Interviewer: The target is a pentapeptide repeat-containing protein from Fischerella: MDADLIFANFTGADITKADLRGATLNETIWINALVNKCEFGEGIGLSNQQRQYLLLGGVIFSSSKLD

The starting antibody Fv, numbered sequentially along each chain, is: VH: QVQLQQPGAELVKPGASVKLSCKASGYTFTSYFMNWVKQRPGQGLEWIGNIYPGNGQANYNERFKSKATLTVDTSSSTAYMQLSSLTSDDSAVYYCARNDPDIVSYDYWGQGTLVTVSA VL: EIVMTQAAPSVPVTPGESVSISCRSSKSVVDDDDENLLYWFLQRPGQSPQLLIYRVSDRYSGVPDRFSGSGSGTAFTLRISRVEAEDVGVYYCLQILELPATFGAGTKLELK

Backbone model:
Amino acid sequence: MDADLIFANFTGADITKADLRGATLNETIWINALVNKCEFGEGIGLSNQQRQYLLLGGVIFSSSKLD
Amino acid sequence: QVQLQQPGAELVKPGASVKLSCKASGYTFTSYFMNWVKQRPGQGLEWIGNIYPGNGQANYNERFKSKATLTVDTSSSTAYMQLSSLTSDDSAVYYCARNDPDIVSYDYWGQGTLVTVSA
Amino acid sequence: EIVMTQAAPSVPVTPGESVSISCRSSKSVVDDDDENLLYWFLQRPGQSPQLLIYRVSDRYSGVPDRFSGSGSGTAFTLRISRVEAEDVGVYYCLQILELPATFGAGTKLELK
């Protein structure tokens, strides 16, 4: 299932260990979000800066789709 | 020129706490993750955790979650690690290391602080 | 947690020789862009670790071209051609695909 999260605002959200694989993440906001061990898969729509910030905060980017 | 300055040594008693500092200069402190790494004498490197100074958010190795607390003071460009309930197993050199987001690795390291826990 | 294994704790070498240092991971360190998030550090005696190689094979600024990295997935190699005295120290591999970031136990390069 590919979720549409375009424009979603995760400011201050705790999504630790959440599964966002396959989601579309264009124009999302991640200020102060807790994202450790969150599964993003390909991270569709994230900018390079967002991607690196999220990776270092513990997001897992993998090419594996949901099985 | 990027620099991470750490005090050379700390001598502490068992059961006490110590707060280690890492003063950053030469770059925008709030834009780079700061990592803390433990190295016991003659042994290898162990990642403790990181913190993003832009928002104060920290992530911990589970092994250190009850031992270490990471904080920052952005007004002084200083990262801190507090170690609690010290035992002889905590005697080690502790490094801070900056994460460059483009290469996604630790490009600059402090000189390390030797913590000695002795009665 | 991803375990990084450097099977050789030390490697003796004569200056001018070439050597290889191996690192294996307990699971793939490949991200969604087919990048292997595998790094090599050198710690010379009495010094802090320094970055040598990022993403398997890319030399960090100022690192001589006699250092090269290779491998993918779970098996990686650092090669040092024409070893010089200044290359003495402990070499660590590191993965950062998943937290906690994990280092190998290190491989000490020693002069014979």
């Amino acid at each position: 299932m590919d979720a549409d999260l375009i424009f979603a605002n995760f400011t201050g959200a705790d999504i630790t260990k959440a599964d966002l694989r396959g989601a579309t993440l264009n124009e999302t906001i991640w200020i102060n979000a807790l994202v450790n061990k969150c599964e993003f898969g390909e991270g569709i729509g994230l900018s390079n800066q967002q991607r690196q910030y999220l990776l270092l905060g513990g997001v897992i980017f993998s090419s594996s789709k949901l099985d | 020129q990027v620099q991470l300055q750490q005090p050379g040594a700390e001598l502490v008693k068992p059961g006490a706490s110590v707060k280690l500092s890492c003063k950053a200069s030469g770059y925008t402190f709030t834009s780079y993750f700061m990592n803390w790494v433990k190295q016991r004498p003659g042994q290898g490197l162990e990642w403790i955790g990181n913190i993003y100074p832009g928002n104060g958010q920290a992530n911990y190795n589970e092994r250190f979650k009850s031992k270490a607390t990471l904080t920052v003071d952005t007004s002084s460009s200083t990262a801190y690690m507090q170690l609690s309930s010290l035992t002889s197993d905590d005697s080690a050199v502790y490094y801070c290391a900056r994460n460059d987001p483009d290469i996604v690795s630790y490009d600059y390291w402090g000189q390390g602080t030797l913590v000695t826990v002795s009665a | 947690e991803i375990v990084m294994t450097q099977a050789a704790p030390s490697v003796p070498v004569t200056p001018g020789e070439s050597v290889s240092i191996s690192c294996r991971s307990s699971k793939s360190v490949v991200d969604d862009d087919d990048e292997n998030l595998l790094y090599w550090f050198l710690q010379r005696p009495g010094q802090s670790p320094q970055l040598l190689i990022y993403r398997v094979s890319d030399r960090y600024s100022g690192v001589p071209d006699r250092f090269s990295g290779s491998g993918s997935g779970t098996a990686f190699t650092l090669r040092i051609s024409r070893v010089e005295a200044e290359d003495v120290g402990v070499y660590y591999c590191l993965q950062i695909l998943e937290l906690p970031a994990t280092f190998g136990a290190g491989t000490k390069l020693e002069l014979k």

Designer: Every structure and effect here is predicted, and none is measured.

Interviewer: If the starting design acquires VH glutamine 57 to asparagine, which way does binding move?

Designer: Probably nowhere; predicted binding stays about level. This shortens a CDR-H2 side chain while keeping its amide. Neither version has a reliable placement on the target, so the starting design remains the parent sequence.

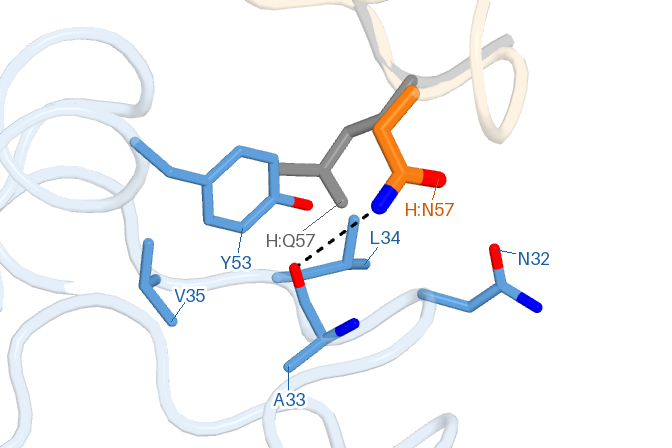
VH glutamine 57 (gray) to asparagine (orange), with target residues including Asn32, Ala33 and Tyr53 in blue. In every panel, a dashed line is a polar contact in that particular model; a bond that most other predictions lack is treated as absent in the text.

Interviewer: Would skipping VH asparagine 59 to isoleucine with VL aspartate 31 to asparagine mean missing a better binder?

Designer: No, predicted binding declines, so the pair is dropped. CDR-H2 gains a hydrophobic side chain and CDR-L1 loses a negative charge, but there are no trustworthy contacts to explain the decline.

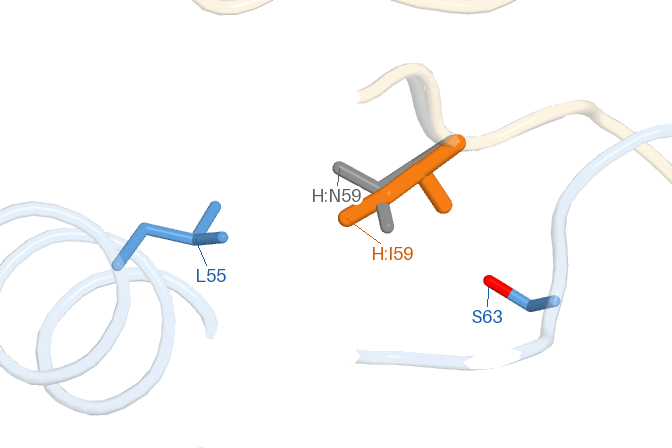
VH asparagine 59 to isoleucine, with the old binder overlaid on the new pose and target Leu55 and Ser63 drawn.

Interviewer: True or false: VH asparagine 50 to threonine with VH asparagine 99 to histidine costs some binding.

Designer: True, binding is predicted to fall. These positions lie in CDR-H2 and CDR-H3. The docking is uncertain before and after, so the cause is unclear, and the parent sequence stands.

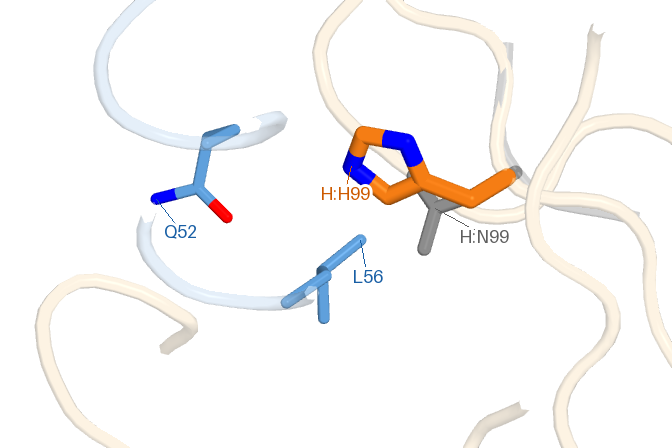
VH asparagine 99 to histidine, with the old binder overlaid on the new pose, near target Gln52 and Leu56.

Interviewer: Are VL aspartate 33 to glutamate and VL leucine 97 to tyrosine worth keeping?

Designer: Yes, predicted binding improves, and both enter the parent sequence. A well-defined complex now appears. VL Glu33 in CDR-L1 lies against Arg51 of the target's helix and forms a salt bridge with it, while VL Tyr97 in CDR-L3 rests on target Ile60. The longer acid may reach better and the ring may offer more packing surface, but their contributions cannot be separated.

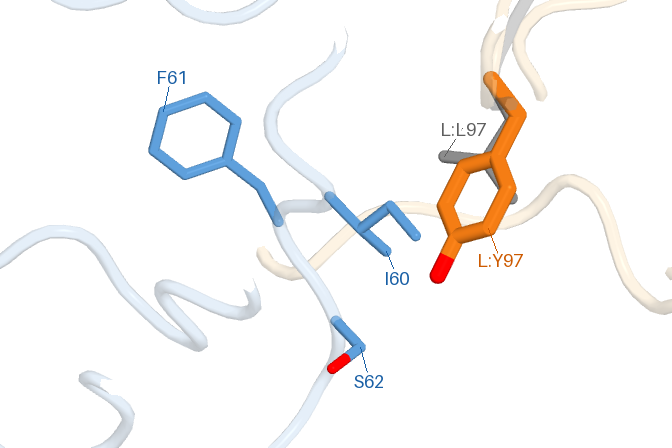
VL leucine 97 to tyrosine, with target Ile60, Phe61 and Ser62.

Interviewer: Would VH asparagine 55 to aspartate with VH proline 101 to threonine strengthen the grip?

Designer: Yes, the modelled grip strengthens, and both carry forward. In CDR-H2, VH Asp55 keeps the hydrogen bond to target Tyr53, adds one to the target's Asn32 backbone, and nestles against both residues. VH position 101 in CDR-H3 only grazes target Gln52 either way. Elsewhere, VH Val104 gains contact with target Gln52 and Leu56, while VH Gln57 loses a hydrogen bond to the target's Ala33 backbone. Either substitution could drive the gain.

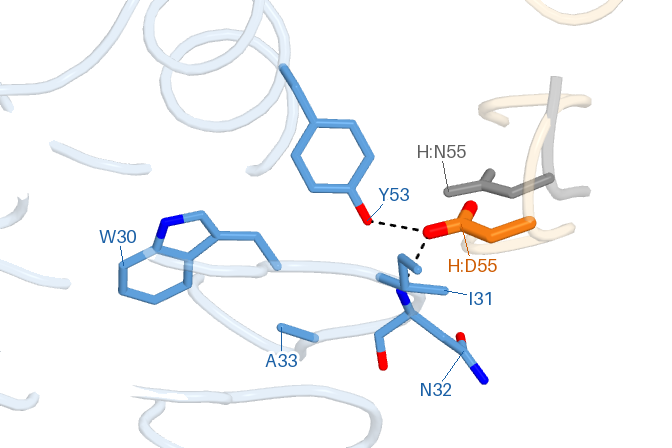
VH asparagine 55 to aspartate, with target Asn32, Ala33 and Tyr53.

Interviewer: Briefly, how does VL isoleucine 96 to threonine change binding?

Designer: It sharply erodes predicted binding and is discarded. VL Ile96 in CDR-L3 only brushes target Leu55, yet the mutant has no dependable pose. So faint a contact explains little; perhaps the hydrophobic side chain supports the loop's shape.

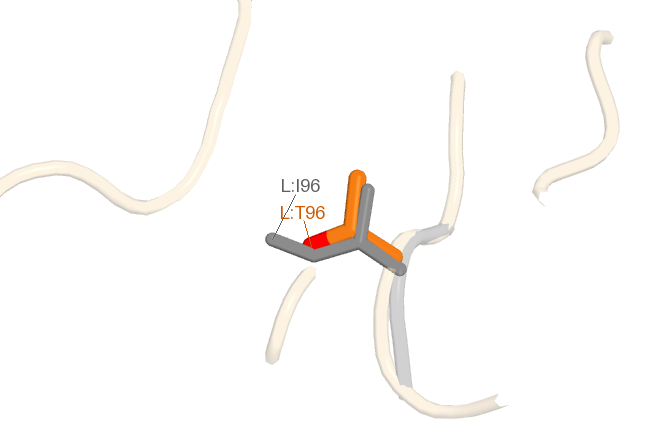
VL isoleucine 96 to threonine, overlaid on the earlier pose, with no target residue close enough to draw.

Interviewer: Suppose the parent sequence acquires VH asparagine 50 to tyrosine and VH valine 104 to methionine. Where does binding go?

Designer: Steeply downward, the prediction says. VH Asn50 hydrogen-bonds to the target's Leu56 backbone, and VH Val104 in CDR-H3 sits against target Gln52 and Leu56. The mutant no longer docks convincingly. Either replacement may fit poorly against the helix, and neither is kept.

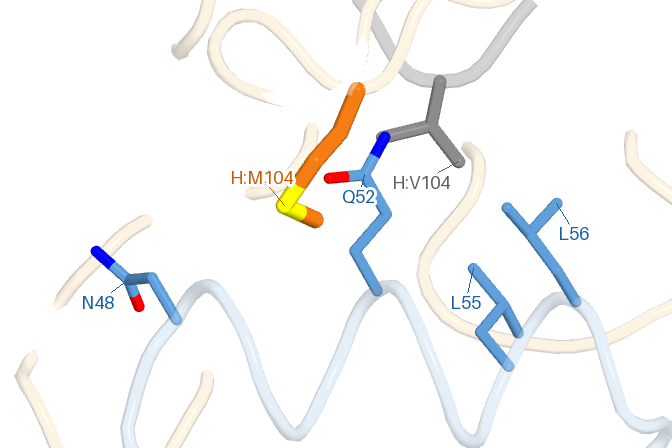
VH valine 104 to methionine, with target Gln52, Leu55 and Leu56.

Interviewer: If I leave VL aspartate 32 to threonine off the panel, do I miss a better binder?

Designer: No, leave it off; computed binding declines. VL Asp32 in CDR-L1 contacts target Gly41, Glu42, Phe61 and Ser62, forms a salt bridge with Arg51, and pairs backbone to backbone with Phe61. Threonine gives all that up for a glancing touch on target Ser63. Its branching next to the backbone may suit this snug site poorly.

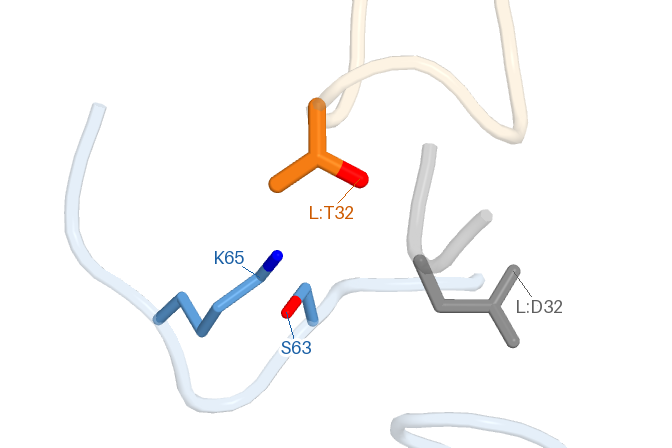
VL aspartate 32 to threonine, with the old binder overlaid on the new pose, near target Ser63 and Lys65.

Interviewer: True or false: binding suffers from VH asparagine 50 to phenylalanine with VL glutamate 98 to valine.

Designer: True, and the predicted loss is large, so neither stays. Phenylalanine's side chain cannot hydrogen-bond to the target's Leu56 backbone, and valine is shorter than VL Glu98, which reaches target Ile60 from CDR-L3. No credible complex remains to show which matters more.

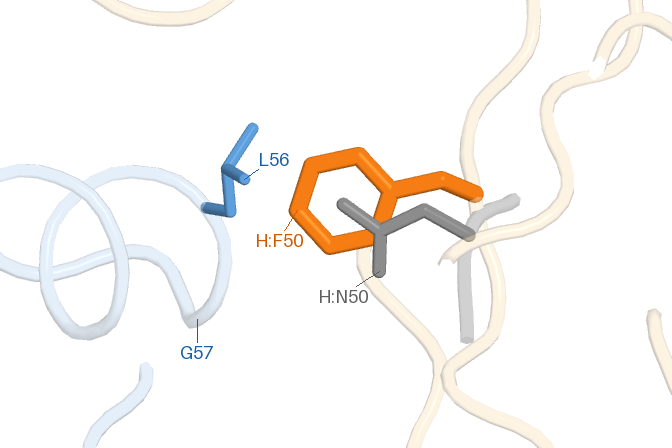
VH asparagine 50 to phenylalanine, with target Leu56 and Gly57.

Interviewer: Would VH aspartate 55 to threonine with VL leucine 99 to lysine be worth adopting?

Designer: No, expected binding drops heavily, and the placement becomes uncertain. VH Asp55 hydrogen-bonds to target Asn32 and Tyr53. VL Leu99 in CDR-L3 covers target Gly57 and Gly58, and its backbone hydrogen-bonds to target Lys37. Threonine may miss those polar partners, or lysine may be unwelcome near another positive charge.

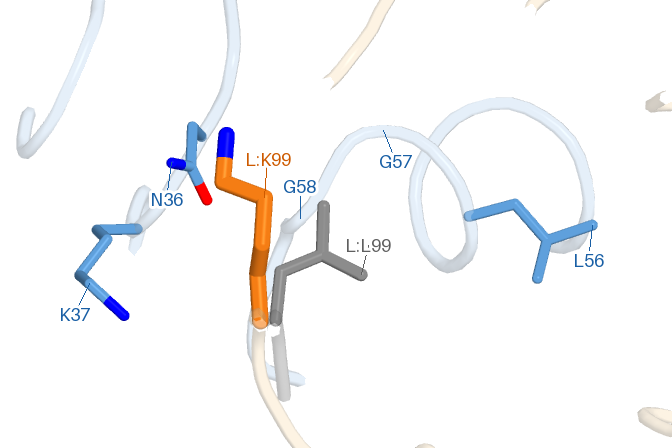
VL leucine 99 to lysine, overlaid on the earlier pose, with target Lys37, Gly57 and Gly58.

Interviewer: Does VH tyrosine 52 to phenylalanine with VH valine 104 to proline tighten the hold?

Designer: No, the modelled hold is far weaker, with no settled pose, and the parent sequence stays. VH Tyr52 in CDR-H2 leans on target Tyr53, and VH Val104 on target Gln52 and Leu56. Phenylalanine removes a hydroxyl, while proline constrains the backbone and could reshape CDR-H3. Either might be responsible.

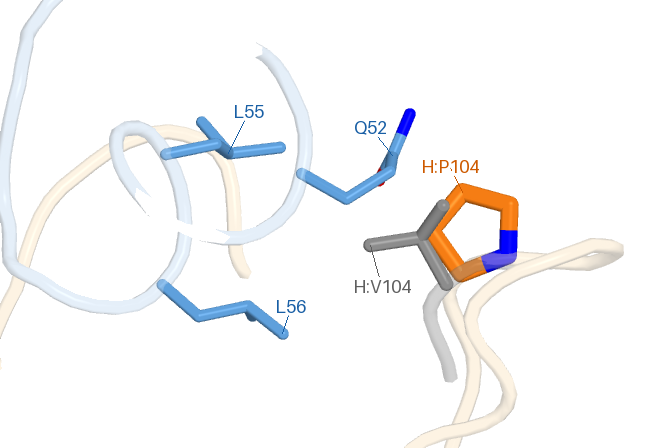
VH valine 104 to proline, overlaid on the earlier pose, with target Gln52, Leu55 and Leu56.

Interviewer: What does VL leucine 99 to glutamine do?

Designer: It greatly reduces predicted binding and is rejected. This substitution alone leaves the docking unresolved. Glycines leave their backbone exposed, so leucine probably makes a close nonpolar cover over target Gly57 and Gly58 that a polar side chain replaces poorly. That also fits the lysine mutant.

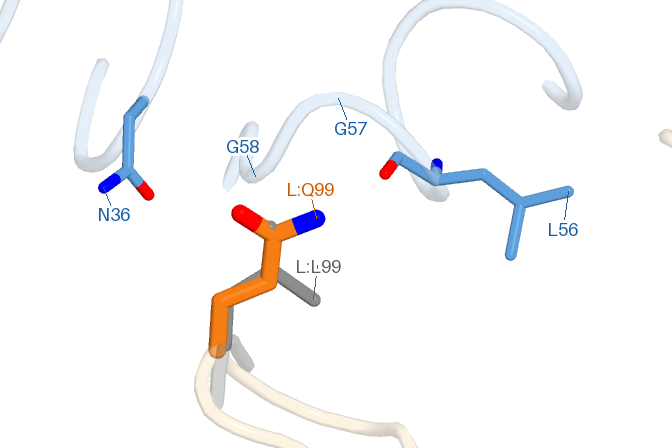
VL leucine 99 to glutamine, overlaid on the earlier pose, with target Asn36, Gly57 and Gly58.

Interviewer: Which direction would binding take with VH asparagine 50 to tyrosine and VH valine 104 to glutamine?

Designer: Far downward, by prediction, so both are set aside. The hydrogen bond to target Leu56 and the packing against Gln52 and Leu56 give way to an undefined complex. Both mutants with VH Tyr50 fare badly, but both also replace VH Val104, so the cause remains open.

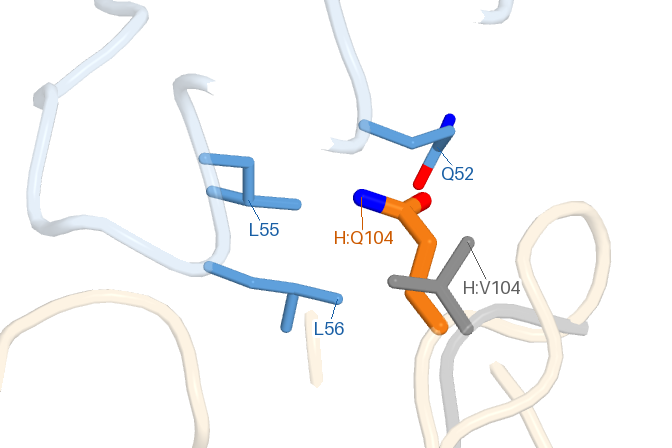
VH valine 104 to glutamine, overlaid on the earlier pose, with target Gln52, Leu55 and Leu56.

Interviewer: Would I overlook a better binder by omitting VH asparagine 59 to isoleucine with VH asparagine 99 to aspartate?

Designer: No, omit it; computed binding falls a long way. VH Asn59 meets target Gly57 and VH Asn99 meets target Leu56, whereas the mutant cannot be placed reliably. A charge beside leucine could be costly, though VH Ile59 also appears in an earlier losing pair.

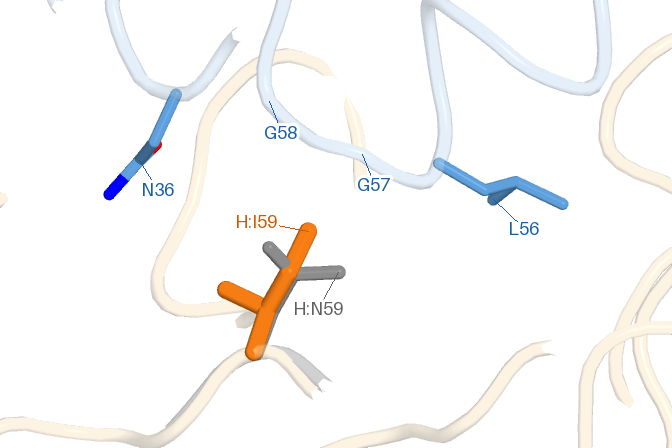
VH asparagine 59 to isoleucine, overlaid on the earlier pose, with target Leu56, Gly57 and Gly58.

Interviewer: True or false: VL aspartate 32 to serine with VL alanine 101 to histidine sacrifices some binding.

Designer: False; it gains predicted binding and becomes the parent sequence. VL Ser32 trades the salt bridge with target Arg51 for a hydrogen bond and adds another to the target's Gly41 backbone. It retains the contact with target Glu42 and the backbone pairing with Phe61. Given threonine's result, a small, unbranched polar side chain seems more important here than charge.

In CDR-L3, VL His101 just reaches target Leu56, where alanine has no steady contact, so the credit may be shared. The gain comes despite lost packing of VH Asp55 against target Tyr53, and of VH Asn59 and VL Leu99 against target Gly57.

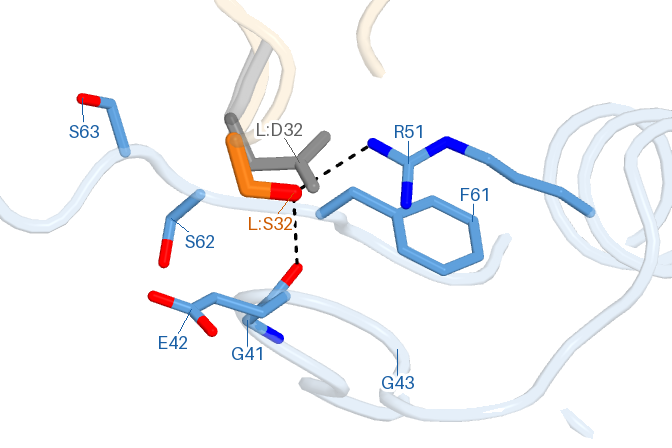
VL aspartate 32 to serine, with target Gly41, Glu42, Arg51 and Phe61.

Interviewer: Is VH asparagine 50 to arginine with VL serine 32 to glycine worth keeping?

Designer: No, predicted binding declines severely, and no clear pose survives. Arginine may be too long to reproduce the hydrogen bond to target Leu56. Glycine removes the hydroxyl available to target Gly41 and Arg51, and may loosen the loop.

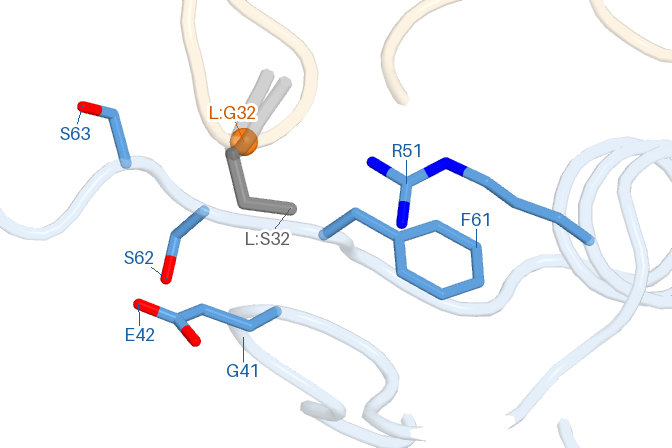
VL serine 32 to glycine, overlaid on the earlier pose, with target Gly41, Arg51 and Phe61.

Interviewer: Would VH glutamine 57 to asparagine strengthen the current parent sequence's grip?

Designer: Yes, modelled binding strengthens, and the substitution is kept. VH Gln57 rests against target Leu34. Asparagine instead lies against target Asn32 and hydrogen-bonds to the Ala33 backbone and to Tyr53. Packing also returns between VH Asp55 and target Tyr53, and between VH Asn59 and target Gly57. The same substitution is neutral in the starting design, which suggests the shorter amide helps only once the surrounding interface is established.

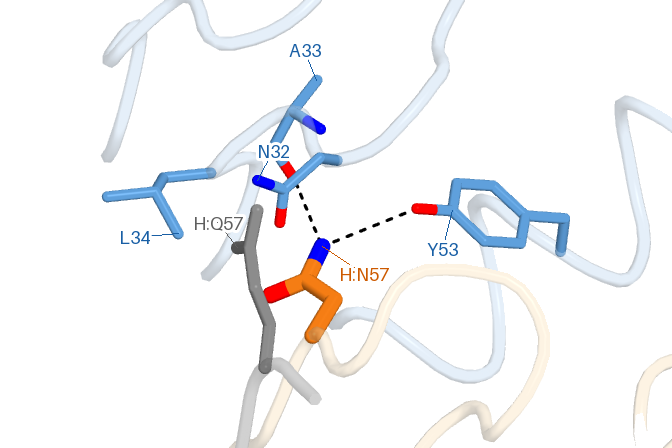
VH glutamine 57 to asparagine, with target Asn32, Ala33, Leu34 and Tyr53.

Interviewer: Which design is best overall?

Designer: That last mutant, which carries VH Asp55, Asn57 and Thr101 with VL Ser32, Glu33, Tyr97 and His101. It is predicted to bind far better than the start, through a confidently modelled interface. Its sequence is: VH: QVQLQQPGAELVKPGASVKLSCKASGYTFTSYFMNWVKQRPGQGLEWIGNIYPGDGNANYNERFKSKATLTVDTSSSTAYMQLSSLTSDDSAVYYCARNDTDIVSYDYWGQGTLVTVSA VL: EIVMTQAAPSVPVTPGESVSISCRSSKSVVDSEDENLLYWFLQRPGQSPQLLIYRVSDRYSGVPDRFSGSGSGTAFTLRISRVEAEDVGVYYCLQIYELPHTFGAGTKLELK

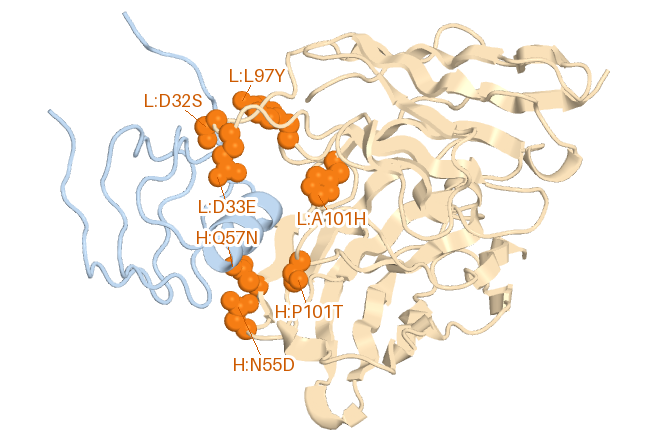
The final complex, with the target pale blue, the binder pale orange and side chains that differ from the start as orange spheres.

Interviewer: What does this target want from a binder?

Designer: The predictions favor close packing along the target's helix and the loop after it. VH Phe33 and Tyr52 set aromatic rings against target Tyr53, while VH Phe33, Asn99 and Val104 surround target Leu56, whose backbone hydrogen-bonds to VH Asn50. VL Leu37 covers target Leu55, VL Leu99 covers target Gly58, and VL Tyr97 and Glu98 meet target Ile60.

Around that core, they favor polar side chains. The short VH Asp55 and Asn57 hydrogen-bond to target Tyr53 and the backbone of Asn32 and Ala33. The acidic VL Asp31 and Glu33 pair with target Arg51, with a small, unbranched hydrogen-bonding residue at VL position 32 between them.

Single substitutions argue against threonine at VL positions 32 and 96, and glutamine at VL position 99. Replacing VH Asn50, Asn59, Asn99 or Val104 also looks unfavorable in the predictions, though that evidence comes only from paired substitutions.